Student: The target is the membrane-anchored ubiquitin-fold protein from Pentapetalae.

Target sequence: MAAEELIEVKFRLADGTDIGPSKYSSVTTVGSLKEKIVSQWPKDKENGPKSINDLKLINAGKILENNKTLAESRSPVSEIPGGAITMLVVVRPPTADKNSEKLQDGERKKSGCSCTIL

Starting minibinder sequence: NKLVMQLEFFARVRPNPDKEEVKKKLEEGLREFFEEEGFPPSEENFRLKERYEYKPNYIEIYLIGSWYEKDQ

Folding the sequences together gives this model.
Amino acid sequence: MAAEELIEVKFRLADGTDIGPSKYSSVTTVGSLKEKIVSQWPKDKENGPKSINDLKLINAGKILENNKTLAESRSPVSEIPGGAITMLVVVRPPTADKNSEKLQDGERKKSGCSCTIL
Amino acid sequence: NKLVMQLEFFARVRPNPDKEEVKKKLEEGLREFFEEEGFPPSEENFRLKERYEYKPNYIEIYLIGSWYEKDQ
């Protein structure tokens, strides 16, 4: 049995609280990590992500891609011997209008406002 | 000028870090994030601020990006 490298990862939320730390195989995908964050989002916090598309993971300034592995997402600059990797979790900022994501803001500000005013 | 979006990135590094390399990586990521969110950085609309927190076994380096709406 080949030993997979286990990497300890902790997720830092925007309010300064953390999920984890937990150990993951180095071949774990970023998409898999995001799924765990969505499922483990603290119930007492508002505006949590509804899917992995609503959040981004950042490791030492590197915006991680869903199809990359944890091994591919490491940053030697920020690794501390014997320490957990701390990744920043950014949930898409709550905005008044989700429709603006599909359209350019300037052209659709009126229709965006109508979504909440009507 | 009116502050529209602000976000901080950070890195945790061993003591005696290469601060310039770390800050460069954080800046690159912040600018990419702001671009993706529709707030393209410019010299007039985007401000960076750095800050450090010292812990017993590591240092946290923070880079804060602030994007401002230009008055017409």

All structures and binding outcomes here are computed rather than measured.

In the binder's first helix, Lys25 rests against target Val77. Is K25M likely to hurt the interaction?

Tutor: No, it is predicted to help, and this variant becomes the reference. Met25 lies against target Ala60, while binder Val13 picks up Val77. A flexible, uncharged side chain probably suits these nonpolar loop residues better than lysine does.

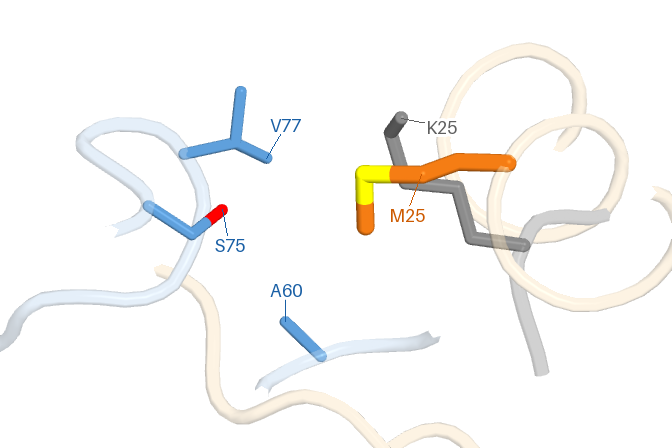
K25M is shown with the old side chain in gray, the new one in orange, and target Ala60, Ser75 and Val77 in blue. In every panel, a dashed line is a polar contact in that particular model; a bond that most other predictions lack is treated as absent in the text.

Student: Binder Phe39 sits in a loop without lasting target contact. Does F39L improve binding?

Tutor: No, the prediction is roughly neutral, so the reference stays. Leu39 also makes no lasting contact, which may be why trading the ring for a smaller hydrophobic group matters little.

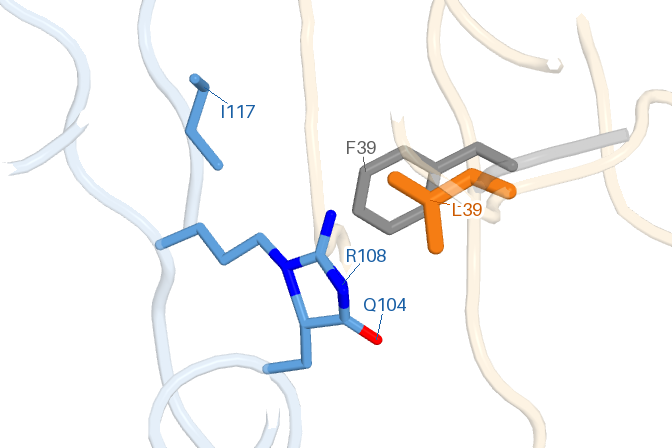
F39L is shown with target Gln104, Arg108 and Ile117.

Student: Val22, in the binder's first helix, only grazes target Val77. Is V22L harmful or helpful to the complex?

Tutor: Harmful, by the prediction, so Val22 stays. Leu22 meets Val77 more fully and binder Val13 reaches target Ser78, but binder Ala11 loses target Ala60. The extra bulk may shift the fit between the two target loops.

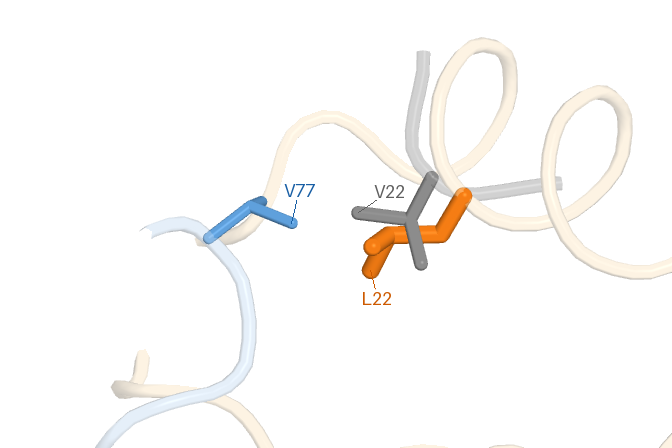
V22L is shown with target Val77.

Student: Val4, in the binder's first strand, has no regular partner on the target. With V4F, does the binder hold on any differently?

Tutor: Not really. The modelled hold is about the same, and the reference is unchanged. Phe4 reaches Gly112 and Cys113 near the target's C-terminus, a stretch that may be too mobile to offer much grip.

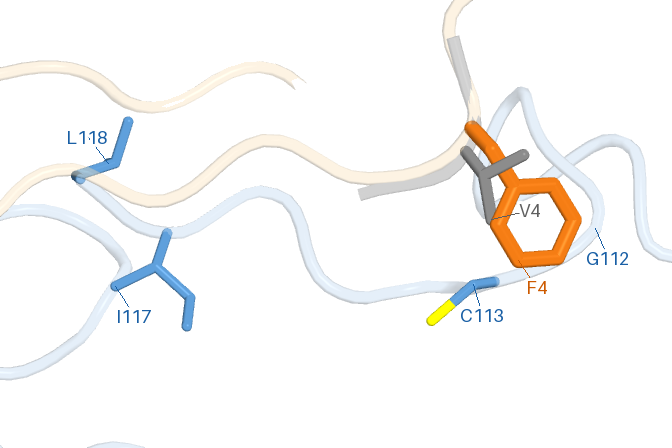
V4F is shown with target Gly112, Cys113, Ile117 and Leu118.

Student: Binder Arg12, in the first strand, touches target Ile80 and hydrogen-bonds to Thr86 and, through its backbone, Ser78. It also lies near the target's Lys10 and Arg12. Does R12E lose or gain affinity?

Tutor: It gains predicted affinity and becomes the reference. Glu12 keeps the Ile80 contact and the Thr86 bond, though not the Ser78 bond, and binder Phe10 settles against target Arg12. The likely benefit is relief of repulsion between positive charges.

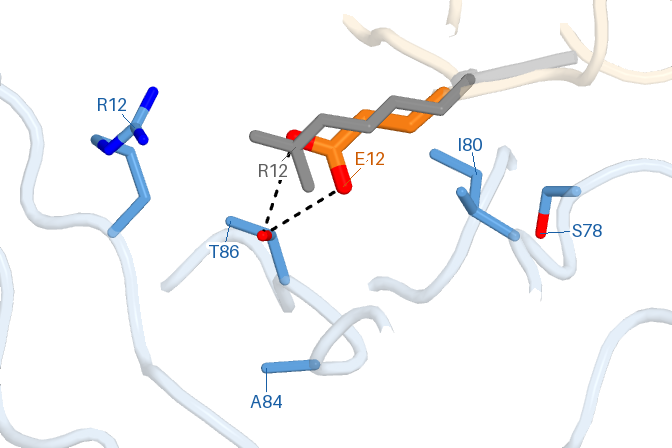
R12E is shown with target Arg12, Ser78, Ile80, Ala84 and Thr86.

Student: In the binder, first-strand Lys2 has no stable target contact, while helical Phe33 lies against target Lys56, Ile63 and Val90. What is the impact of K2H with F33Y on binding strength?

Tutor: Computed binding strength increases, and both replacements enter the reference. His2 finds no partner, and Tyr33 keeps the same neighbors. Binder Leu7 gains target Val90, while binder Glu37 loses a salt bridge to Lys56. Tyrosine's hydroxyl might suit the partly polar surroundings, but neither replacement is tried alone, so neither can take the credit.

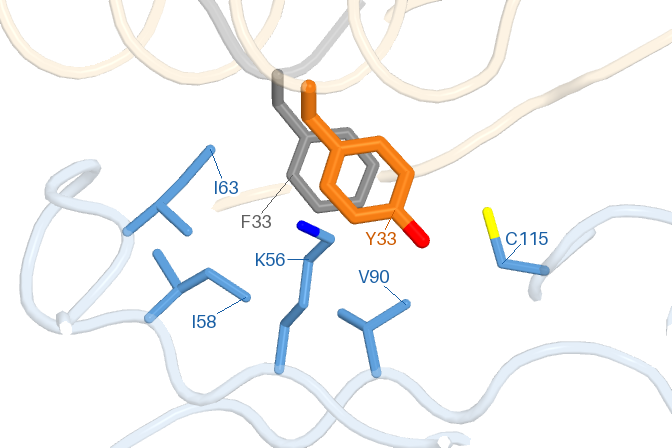
F33Y is shown with target Lys56, Ile58, Ile63, Val90 and Cys115.

Student: On the binder's first strand, Gln6 brushes target Cys115 and Thr116, and Glu12 hydrogen-bonds to Thr86. Is Q6E with E12Q likely to hurt?

Tutor: No, the predicted interaction stays about the same, and the reference stands. Glu6 skims the target's C-terminal end, Gln12 keeps the Thr86 bond and touches Ile80, and binder Glu60 gains a salt bridge to target Arg12. This suggests that position 12 need not be negative, although the two replacements could offset each other.

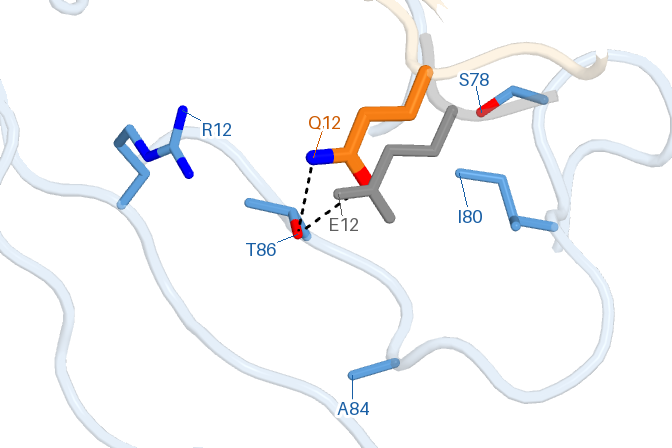
E12Q is shown with target Arg12, Ser78, Ile80, Ala84 and Thr86.

Student: Leu26, in the binder's first helix, presses against target Ala60. Does L26S improve binding?

Tutor: No, it makes predicted binding far worse, so Leu26 stays. Ser26 has no lasting target contact. Binder Phe10, Ala11 and Met25 also lose target Leu88, Ala60 and Val77, respectively, and a new hydrogen bond from binder Arg14 to the backbone of target Pro76 does not compensate. Leucine probably supports a hydrophobic cluster that small, polar serine cannot hold together.

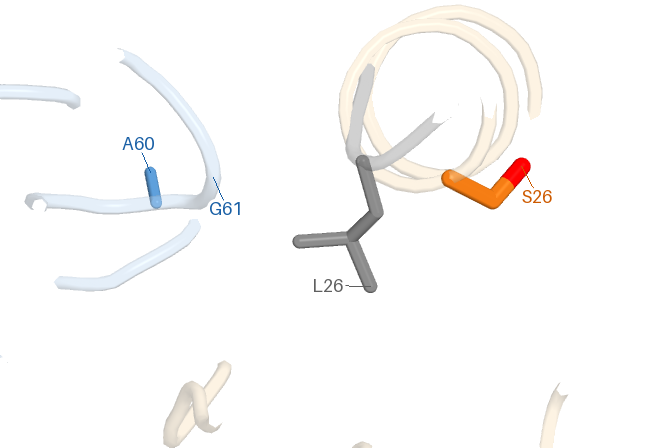
L26S is shown with target Ala60 and Gly61.

Student: In the binder's first strand, Val4 now grazes target Thr116, and Ala11 sits against Ala60. Is V4N with A11E harmful or helpful?

Tutor: Very harmful in the prediction, and neither is kept. Asn4 just reaches target Arg108. Glu11 contacts Ala60 and Ser78, hydrogen-bonding to Ser78 and the Ala60 backbone. Binder Val13 gains target Val77, but binder Leu26 loses Ala60. A larger, charged residue at 11 may disrupt the packing despite its new bonds, though V4N could share the blame.

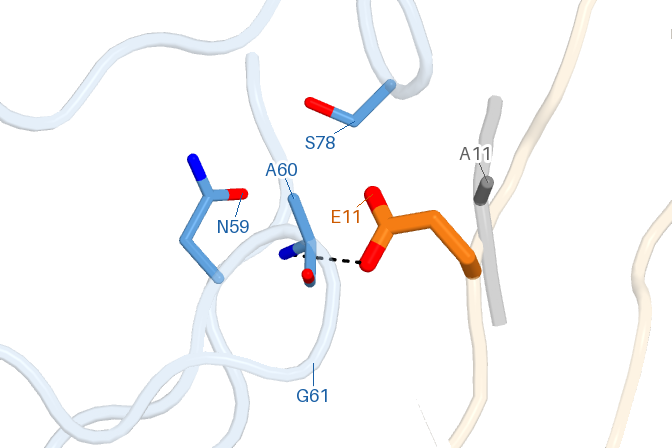
A11E is shown with target Asn59, Ala60, Gly61 and Ser78.

Student: Glu21, in the binder's first helix, makes only glancing contact with target Val77. Does E21A change the binder's hold?

Tutor: Not really, as modelled, so the reference remains. Ala21 has no persistent target contact, which suggests that the glutamate contributes little there.

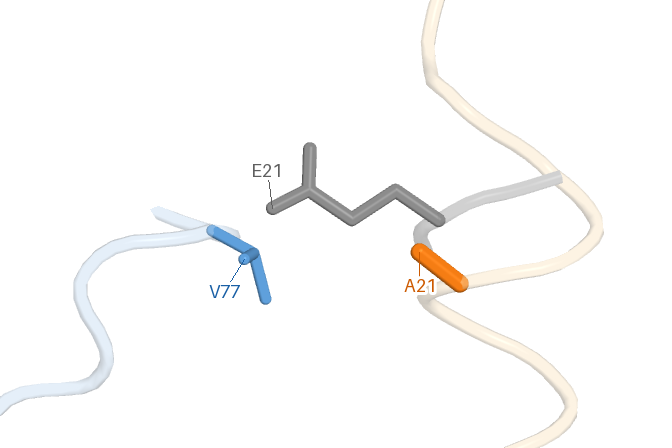
E21A is shown with target Val77.

Student: Binder Glu12 hydrogen-bonds to target Thr86, while binder Phe39, in its loop, lacks a regular partner. Does E12Q with F39Y lose or gain affinity?

Tutor: Neither gain nor loss is predicted, and the reference stays. Gln12 preserves the Thr86 bond, and Tyr39 remains unengaged. Again glutamine seems able to stand in for glutamate, plausibly because it has a similar reach and can also hydrogen-bond.

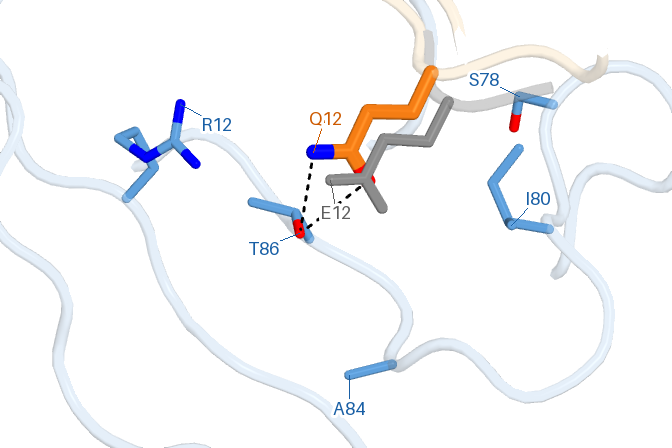
E12Q is shown alongside target Arg12, Ser78, Ile80, Ala84 and Thr86.

Student: Besides that bond from Glu12, the reference has binder Met25 against target Ala60 and Val77. How does E12T with M25I affect binding strength?

Tutor: Expected binding strength decreases, so both are dropped. Thr12 touches target Ile80 but lacks the Thr86 bond. Ile25 meets target Lys62 instead of Ala60 and Val77, and binder Phe39 gains target Cys113. Both new side chains are shorter and branch near the backbone, so either may fall short of the former partners. Their effects cannot be separated here.

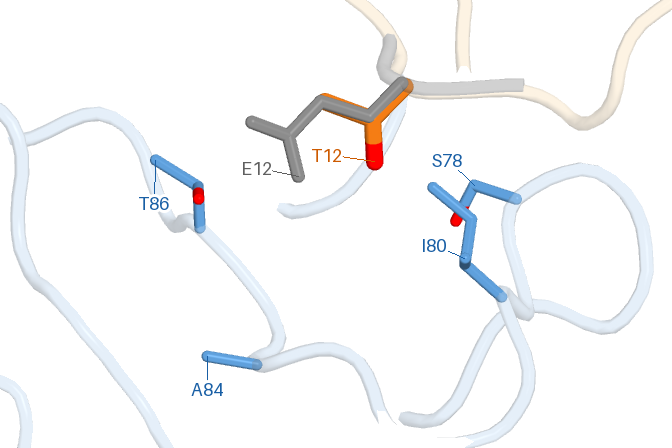
E12T is shown with target Ser78, Ile80, Ala84 and Thr86.

Student: Binder Gln6 lightly touches target Cys115 and Thr116, and Pro17, in a binder loop, has no stable contact. Is Q6E with P17V likely to hurt?

Tutor: No, the computed interaction is about the same, and neither is carried forward. Glu6 has no lasting contact, Val17 brushes target Val77, and binder Met25 loses Ala60. Both replaced positions appear peripheral to the interface.

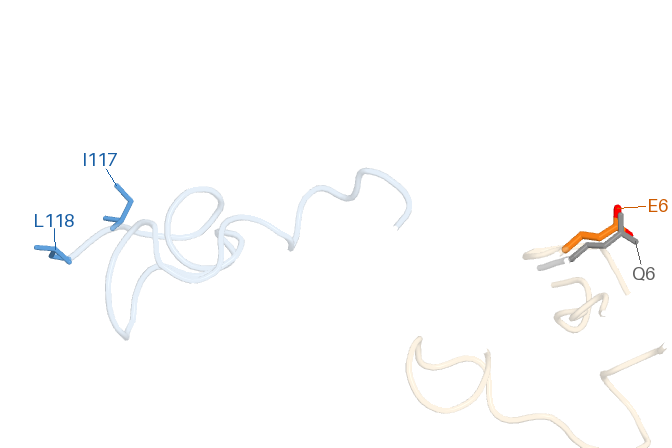
Q6E is shown with target Ile117 and Leu118.

Student: Binder Ala11 rests its methyl group near target Ala60. Does A11K improve binding?

Tutor: No, predicted binding is far worse, so Ala11 stays. Lys11 contacts Ala60 and Val77 and hydrogen-bonds to the Val77 backbone, while binder Arg14 and Asp18 gain backbone hydrogen bonds with target Ser78. However, binder Leu7 and Arg14 lose target Val90 and Pro81, respectively, and binder Glu37 loses its salt bridge to Arg92. As with the variant containing A11E, a long, charged side chain probably forces the binder to sit differently, at a cost that new hydrogen bonds do not repay.

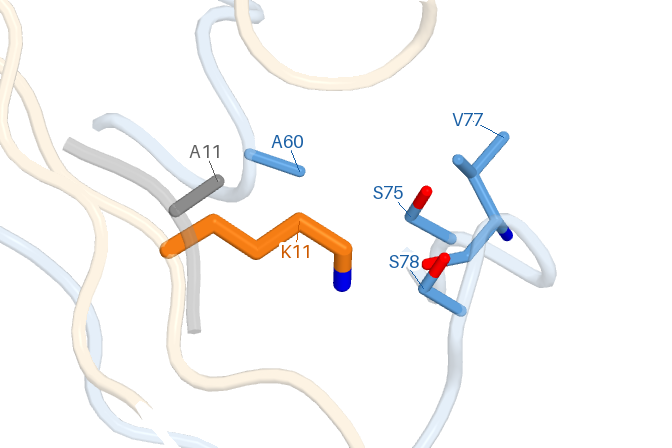
A11K is shown with target Ala60, Ser75, Val77 and Ser78.

Student: Glu32, in the binder's first helix, leans on target Ile63. Is E32F harmful or helpful?

Tutor: Harmful, according to the prediction, so Glu32 remains. Phe32 also lies against Ile63, and the contacts do not explain the loss.

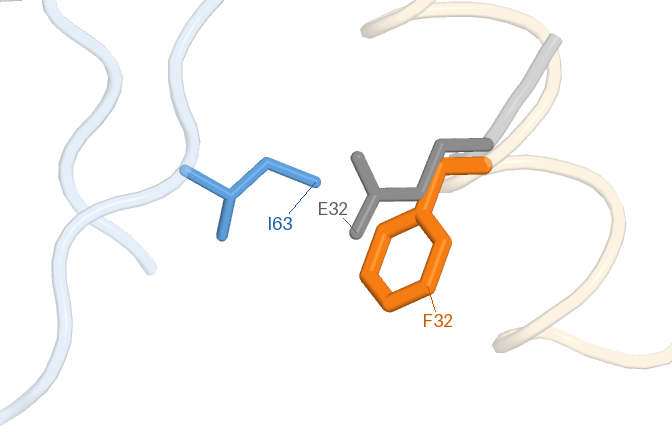
E32F is shown with target Ile63.

Student: Binder Met25 spans target Ala60 and Val77. With M25F, does the binder hold on any differently?

Tutor: Yes, its modelled hold weakens, and Met25 is kept. Phe25 touches target Gly61, Lys62, Pro76 and Val77, but no longer Ala60. Binder Val22 gains Val77, and binder Glu12 makes backbone hydrogen bonds with target Ser78 and Glu79. Despite these additions, the rigid ring probably fits between the loops less well than flexible methionine.

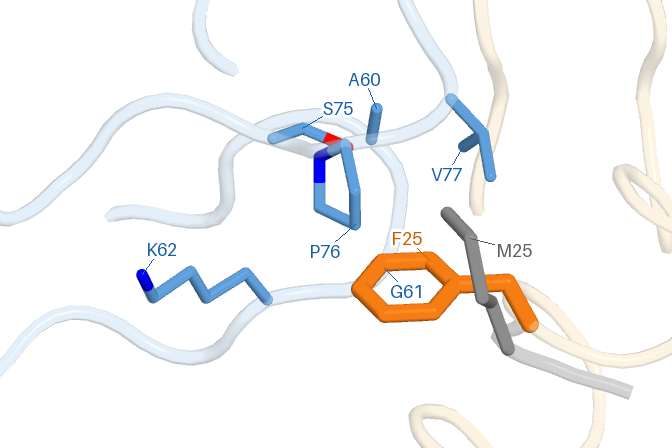
M25F is shown with target Ala60, Gly61, Lys62, Ser75, Pro76 and Val77.

Student: Which design is best overall?

Tutor: The reference carrying K2H, R12E, K25M and F33Y. It is predicted to bind far better than the start, and its interface is modelled with confidence.

Final sequence: NHLVMQLEFFAEVRPNPDKEEVKKMLEEGLREYFEEEGFPPSEENFRLKERYEYKPNYIEIYLIGSWYEKDQ

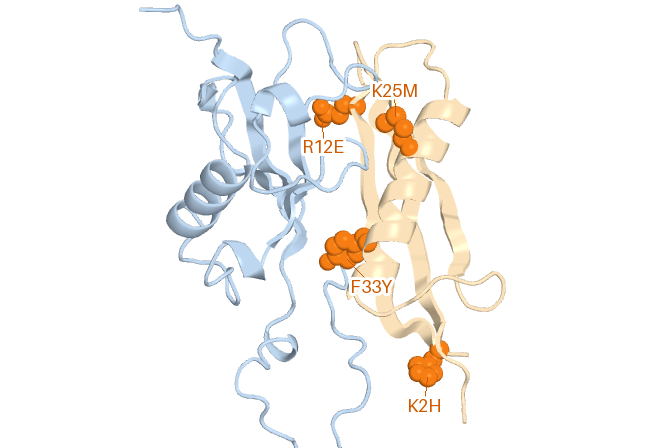
The whole final complex is shown with the target in pale blue, the binder in pale orange, and side chains that differ from the start as orange spheres.

Student: What does this target want from a binder?

Tutor: The predictions favor a hydrophobic center supplied by the binder's first strand and helix. Binder Leu7, Phe9 and Phe10 cover the target's sheet around Ile58, Leu88 and Val90. Around them, binder Glu36 and Glu37 pair with target Lys56 and Arg92, binder Arg14 meets target Glu79 and Pro81, and binder Tyr58 rests on target Ile80. None of these is varied, so their importance is inferred from contacts alone.

Among the binder positions that are varied, the predictions favor small alanine at 11, hydrophobic leucine at 26 and flexible methionine at 25, all gathered on target Ala60. At 12 they favor glutamate, or apparently glutamine, which reaches target Thr86 without bringing a positive charge near the target's Lys10 and Arg12. An aromatic ring at 33 covers target Lys56, Ile63 and Val90, though tyrosine's advantage appears only together with His2. The replacements at 6, 17, 21 and 39, like V4F, seem to offer little.

The predictions argue against long, charged side chains at 11, serine at 26, arginine at 12, leucine at 22, and phenylalanine at 25 or 32. They favor preserving the close fit around target Ala60 over adding contacts that disturb it.